A minibinder against a halobacterial DUF726 protein

The target is a DUF726 domain-containing protein from Halobacteria, possibly a single domain of it: MRRRTFLTGAAATTTAVAGTGIASAGGDGNDELDAPTDYPGVSTRDHFEINWYGAVERVEGTYSYDSRGDWETYDDGDELMLFVHGWRTEDDDDGDIDGAYTAEEALVEQGYDPTGAVYTWDADKGGGVDDGWYEAQEIAAENGPKLANFLLDWQAEDGRPVRVVAHSLGAQVVCEAAKNLSAWGHSDVVESLVLVGGAADNEALAVDGEYGPGLADAAETVLNCYKTDDSVLEWAYSLGELNAAVGETGVDGTPPANMTEVDVTDVVPDHYSYPELKADGGCMDVVVEHW

The starting design is a 79-residue minibinder: RRRFRFPEDAGDDAAAEYRVRAYQLLAQLQDVDDDELTPEQRQRIEAFQRGEYPDAGSEEARQALADLERDVEELQRLA

Here is the predicted structure of the unmutated complex.
Amino acid sequence: MRRRTFLTGAAATTTAVAGTGIASAGGDGNDELDAPTDYPGVSTRDHFEINWYGAVERVEGTYSYDSRGDWETYDDGDELMLFVHGWRTEDDDDGDIDGAYTAEEALVEQGYDPTGAVYTWDADKGGGVDDGWYEAQEIAAENGPKLANFLLDWQAEDGRPVRVVAHSLGAQVVCEAAKNLSAWGHSDVVESLVLVGGAADNEALAVDGEYGPGLADAAETVLNCYKTDDSVLEWAYSLGELNAAVGETGVDGTPPANMTEVDVTDVVPDHYSYPELKADGGCMDVVVEHW
Amino acid sequence: RRRFRFPEDAGDDAAAEYRVRAYQLLAQLQDVDDDELTPEQRQRIEAFQRGEYPDAGSEEARQALADLERDVEELQRLA
Repeated sequence: MRRRTFLTGAAATTTAVAGTGIASAGGDGNDELDAPTDYPGVSTRDHFEINWYGAVERVEGTYSYDSRGDWETYDDGDELMLFVHGWRTEDDDDGDIDGAYTAEEALVEQGYDPTGAVYTWDADKGGGVDDGWYEAQEIAAENGPKLANFLLDWQAEDGRPVRVVAHSLGAQVVCEAAKNLSAWGHSDVVESLVLVGGAADNEALAVDGEYGPGLADAAETVLNCYKTDDSVLEWAYSLGELNAAVGETGVDGTPPANMTEVDVTDVVPDHYSYPELKADGGCMDVVVEHW
Repeated sequence: RRRFRFPEDAGDDAAAEYRVRAYQLLAQLQDVDDDELTPEQRQRIEAFQRGEYPDAGSEEARQALADLERDVEELQRLA
């Protein structure tokens, strides 16, 4: 069909998801693929509630986690890649699995072919954008023991290498998990921890910070991909945080010896693009190069 | 072939707490030389390493964990 069909084919250029995402790549950066609805995962969804006066309540055990999806169908890799999503990612619109699947496909594009899975958690509880940030940070911290326990269960029952990729506030979940693993006396539980656009206090990841020792202990390697003009992190950390985010500045202080930092400012166009396909501005080539 | 299977009791707080405690105790033994273990200690430690746990919440499970705790205390005292 000629140019006229192309102009009348708004759905051809803009099925509601794909066309819209591409058209606004400079604005929202959300170019996620559609995951199979049974994409495998570890879930702590609904382990937390906001009570009637606005406080976070944990309504499940300290270490408990659930299975989601069909692990038997999709578990065909020699290694596990676990994607820990960020703030405001929802399960109701498949944003959690779409993000993880996109990260897996971006890694596959770069020559790394894992079993991919999502760690999906209550990052979307609490008030509006400004008011939900602190609730999500509290919930992220309480997910630390849950993720740590899953990683130990995996190590004991399977033992294939695990590589964790955390986006945005997912970085705080991973840092808390590493802190718990270290406190419990475990080392080198995971092959790699990768933070992309990480939303954690930039001083906390230093060797003398809250998370630095845990990161040094819990993983063989740590990679921090940061973007100095990440406007979402700039905005989030203006809400009253004392320091900037590690995903904006890198570590403020001496990073752990097992950590590599890479400035991806000129590669990644916005806060949402780090784990996306290379054509969409992802940095998964940087990640695979370090593996 | 070892492939991960979610524990049937992954959402059970008592079972999760049991496994976490067992993992913590095993981590405290990671630097102990095999030569320092009695045959009974070795067998118990290896059973835990293989994930051979009694049902969490049973008397057997509680006793197995208490025995592992005693092993840690004895082996640390000798160090």

The binder meets the target with its N-terminal loop and first helix. In the loop, F4 lies against the target's F150, D153, W154, E157 and D158, while F6 sits among the target's V42, Y65, D66, S67, W71 and F150. Along the helix, A16, E17 and V20 rest on target Y63, and R19 and Y23 engage target D153. All structures and changes in binding described here are computed, and none has been confirmed by measurement. Each variant is compared with the working design, the best so far, and substitutions always refer to the binder.

R2H/Y23W comes out far behind in the prediction. In the starting design, R2 hydrogen-bonds to the backbone of target A156 and E157, and Y23 lies on target L152, D153 and A156, with a hydrogen bond to D153. The variant has no reliable pose. Tryptophan is bulkier than tyrosine and lacks its hydroxyl, and histidine has less reach than arginine, so either could be responsible.

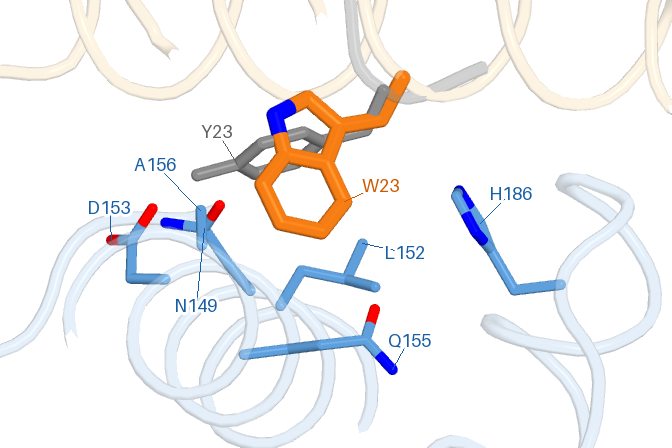
Y23W near target L152, D153 and A156, with the old side chain gray, the new one orange and target residues blue. These views use one predicted model apiece and draw its polar contacts as dashes; a bond that most other predictions lack is treated as absent in the text.

E17L falls behind in the prediction. The helix glutamate rests against target Y63, and with leucine the binder cannot be placed with confidence. Leucine might seem a natural partner for an aromatic ring, and the single original contact does not explain the setback.

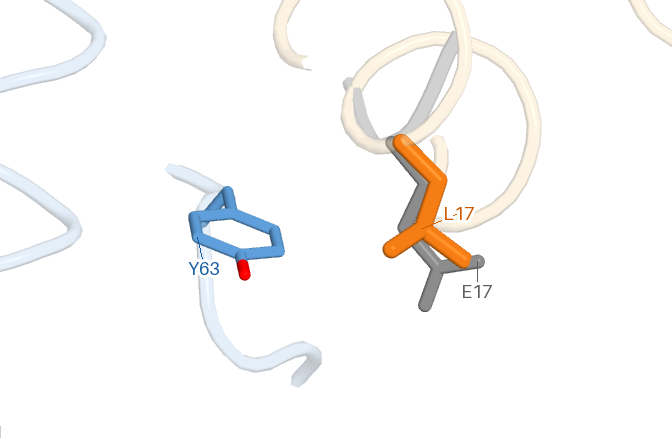
E17L beside target Y63.

With R5H, the prediction is about level. Arginine and histidine alike only graze target E157, suggesting that this loop side chain contributes little. R5 stays.

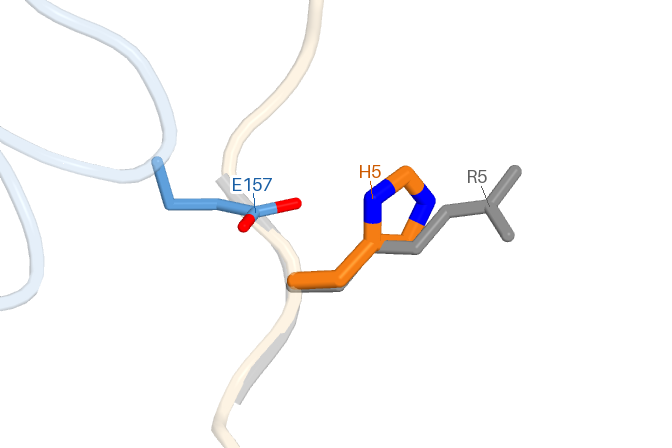
R5H beside target E157.

The pair V20W/Y23W lands far behind in the prediction. Valine had fitted against target Y63, N149 and W184, one helical turn from Y23, and the variant finds no dependable pose. Two tryptophans may crowd this face of the helix, though Y23W could account for the loss alone.

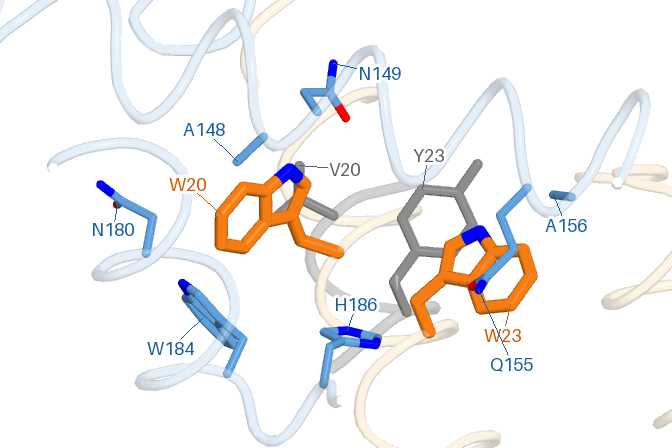
V20W/Y23W with target N149, A156, W184 and H186.

P7K comes out behind in the prediction. The loop proline only brushes target Y65 and D153, yet lysine leaves the pose uncertain. Proline restricts the backbone, so its role may be to shape the loop next to F6.

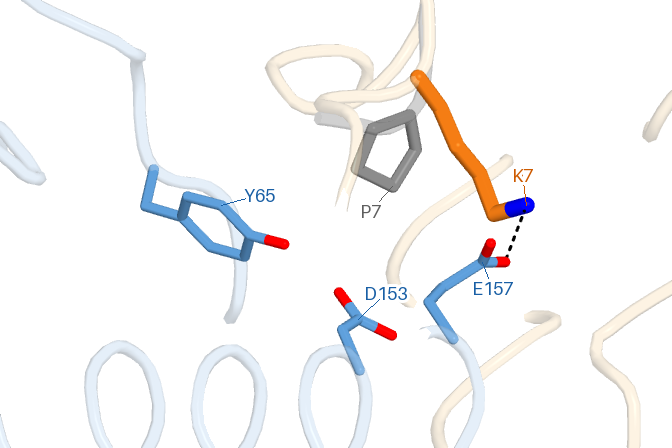
P7K near target Y65, D153 and E157.

R3D makes little difference to the prediction. Arginine forms a salt bridge with target D75 and a hydrogen bond to the G77 backbone, but also lies close to the target's like-charged R160. Aspartate gives these up and barely reaches target D158, while binder G11 and D13 gain hydrogen bonds to target Y65 and S64. The gains may offset the losses, or the salt bridge may be worth little. R3 is retained.

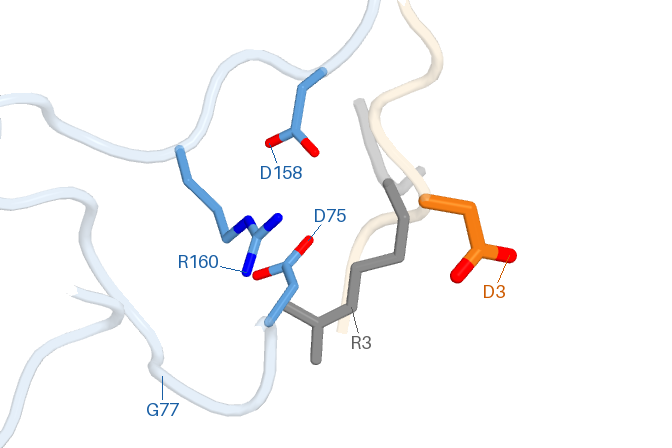
R3D with target D75, G77, D158 and R160.

For A10Y, the prediction puts the variant behind. Alanine nestles against target Y65, and the two backbones share a hydrogen bond. No convincing pose emerges with tyrosine, perhaps because so close an approach leaves no room for a ring.

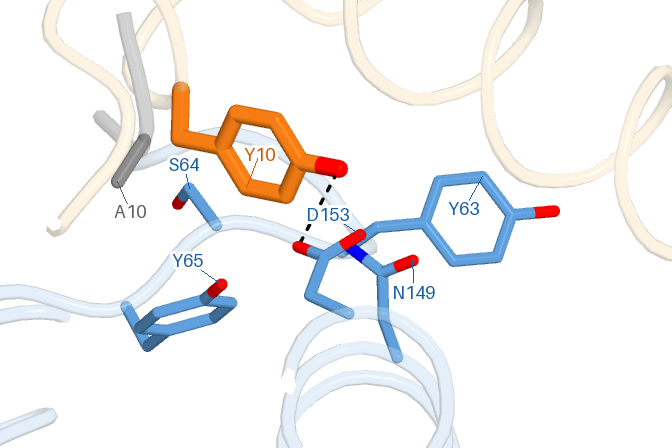
A10Y near target Y63, S64 and Y65.

V20F comes out ahead in the prediction. Phenylalanine keeps valine's contacts with target Y63, N149 and W184 and also reaches L152. The larger ring probably fills the space between the target's two aromatic side chains more fully. Binder G11 and D13 gain hydrogen bonds to target Y65 and S64, while some contact with target H186 is lost. V20F enters the working design.

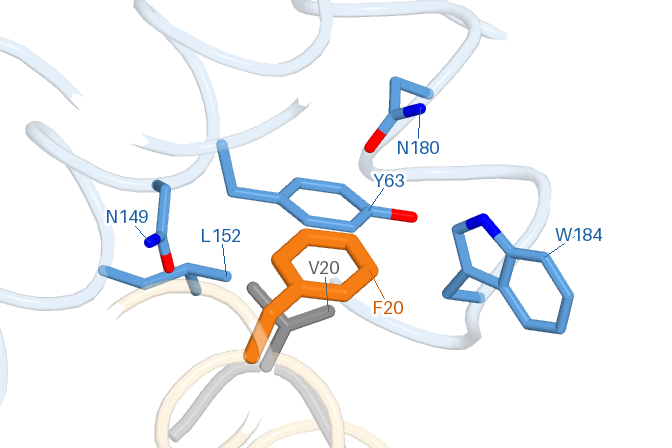
V20F among target Y63, N149, L152 and W184.

Q30Y leaves the prediction essentially unchanged. Further along the helix, glutamine skims target G185 and S187, and tyrosine makes no lasting contact. An aromatic ring seems to find no partner at this edge, and Q30 remains.

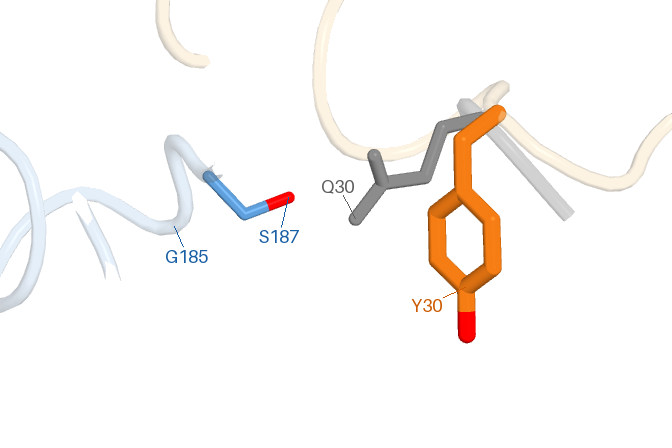
Q30Y near target G185 and S187.

F4L/Y23H finishes far behind in the prediction. It replaces both the loop ring lying against target F150 and W154 and the helix ring that hydrogen-bonds to target D153, and no trustworthy pose remains. Both new side chains offer less surface, but their effects cannot be separated.

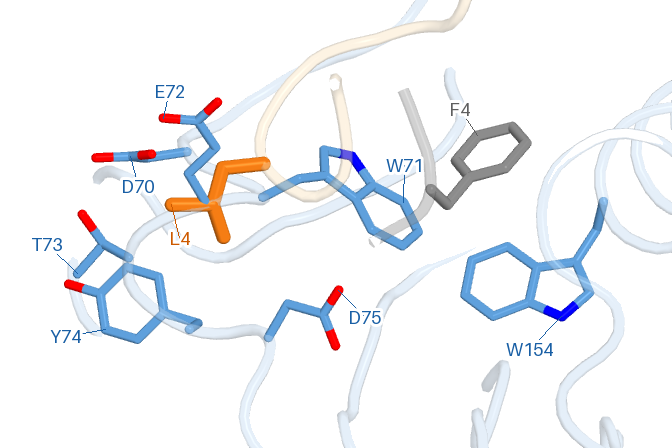
F4L, laid onto the earlier design's pose, with target W71, Y74 and W154.

The prediction places F6Y/F20M behind the working design. Y6 touches target Y65, D66 and S67 but loses the phenylalanine's contacts with V42, W71 and F150, as though the hydroxyl keeps the ring out of that hydrophobic pocket. M20 still meets target Y63, N149 and W184 but not L152. Either change could contribute, and neither is kept.

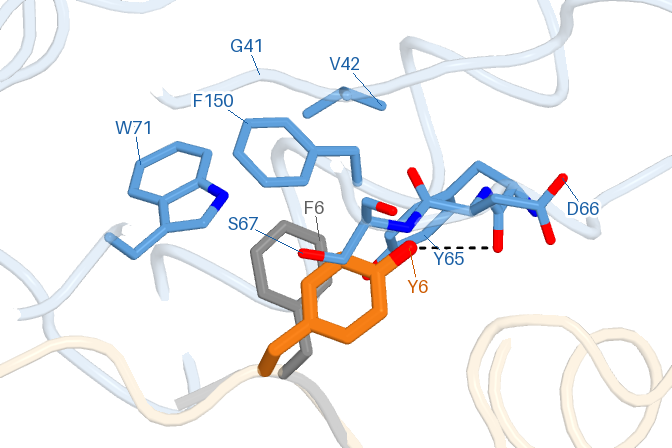
F6Y with target V42, Y65, S67, W71 and F150.

R19N comes out far behind in the prediction. The helix arginine forms a salt bridge with target D153, whereas asparagine is short and neutral, and the variant has no secure pose. Unlike the bridge from R3, this charge pair appears central to the interface.

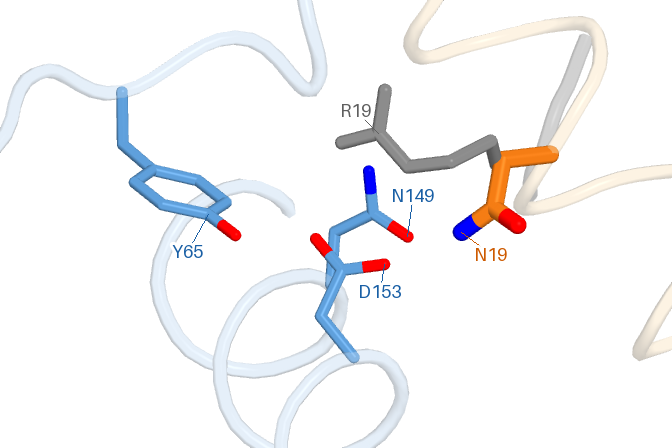
R19N, laid onto the earlier design's pose, with target Y65, N149 and D153.

D13P moves ahead in the prediction. Aspartate hydrogen-bonds to target S64 and the G61 backbone, but sits near the negative charge of target E60. Proline keeps only the packing against G61, while binder R3 regains a hydrogen bond to the target's G77 backbone. Relief of repulsion, together with proline's suitability for the start of a helix, plausibly outweighs the lost bonds. D13P joins V20F in the working design.

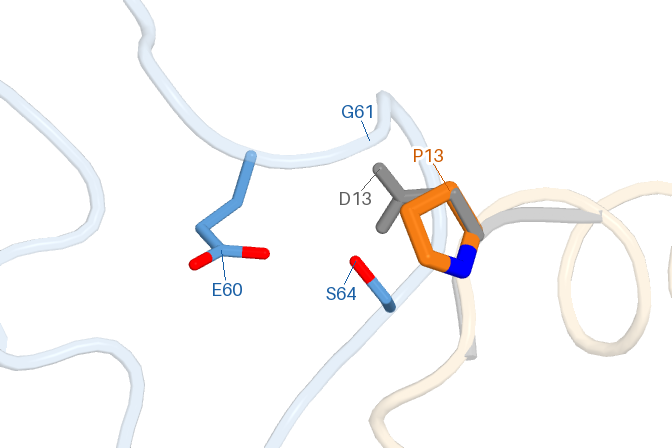
D13P near target E60, G61 and S64.

With Y23A, the design drops far behind in the prediction. Alanine lacks both the ring that covers target L152, D153 and A156 and the hydroxyl available to D153, and the pose becomes unreliable. This substitution isolates the tyrosine's importance, and suggests that its loss also hurt the earlier pairs containing Y23W or Y23H.

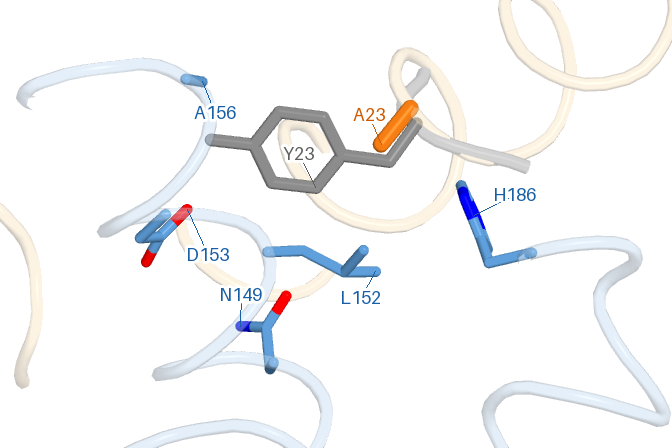
Y23A near target L152, D153 and A156.

R1Q/A27G comes out ahead in the prediction. Neither residue at position 1 makes steady contact with the target. A27 had rested on target H186, whereas glycine only grazes W184, G185 and H186. Binder Y23 gains hydrogen bonds to the backbone of target L152 and D153 but leaves A156, R19 packs against D153, and F20 loses contact with N149 and L152. Removing the methyl group may let the helix settle differently, though neither substitution can be credited alone. Both are carried forward.

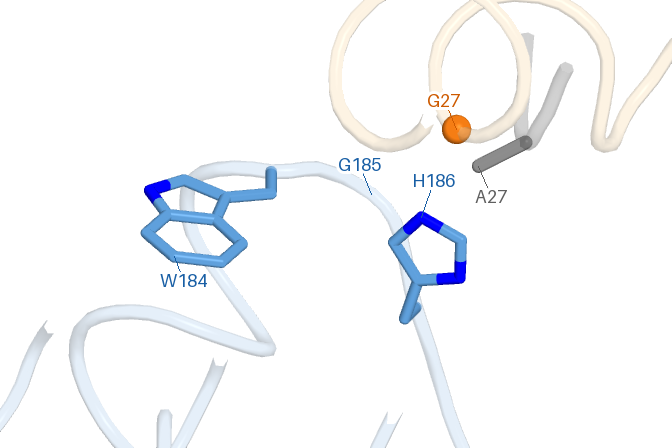
A27G beside target W184, G185 and H186.

P7E/R19L ends up far behind in the prediction. The loop loses its proline, leucine cannot replace the salt bridge to target D153, and no confident placement is found. This agrees with the results for P7K and R19N, without showing how much each substitution costs.

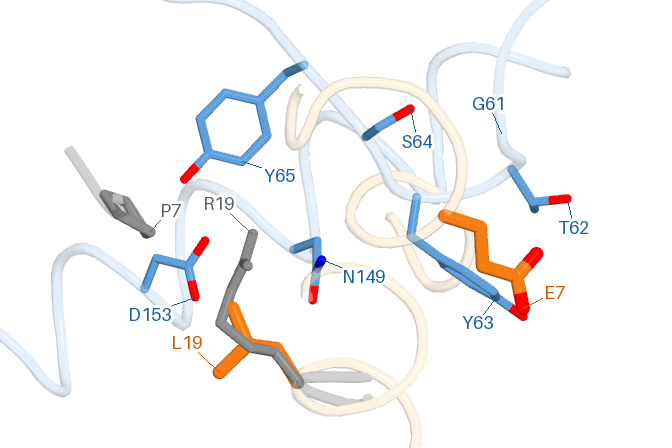
R19L and P7E, laid onto the earlier design's pose, with target Y63, Y65 and D153.

The best design overall carries R1Q/D13P/V20F/A27G and comes out far ahead of the starting design in the prediction, with a confidently modelled interface: QRRFRFPEDAGDPAAAEYRFRAYQLLGQLQDVDDDELTPEQRQRIEAFQRGEYPDAGSEEARQALADLERDVEELQRLA

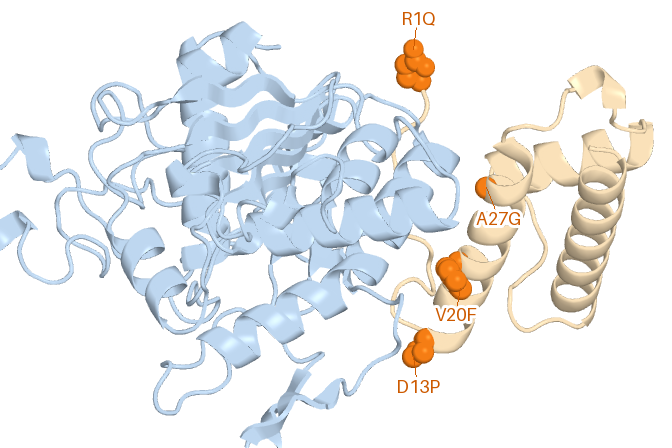
The final complex, with the target pale blue, the binder pale orange and the side chains that differ from the start as orange spheres.

Against this target, the predictions favor a binder that holds D153 from two helix positions, with arginine at 19 for the salt bridge and tyrosine at 23 for packing and hydrogen bonding. They favor phenylalanine at 20, against target Y63 and W184, and proline over aspartate at 13, near target E60. Glutamate does better than leucine at 17, and glycine at 27 is favored together with glutamine at 1.

In the loop, the predictions support keeping proline at 7 and a small residue at 10, where the backbone pairs with target Y65. Phenylalanines at 4 and 6 cover the target's aromatic patch around W71, F150 and W154, although each was replaced only alongside another substitution. Positions 3, 5 and 30 tolerate the changes tried. The changes most clearly to avoid are removing the charge at 19 and replacing the tyrosine at 23, followed by adding bulk at 10 or exchanging the proline at 7 for a charged residue.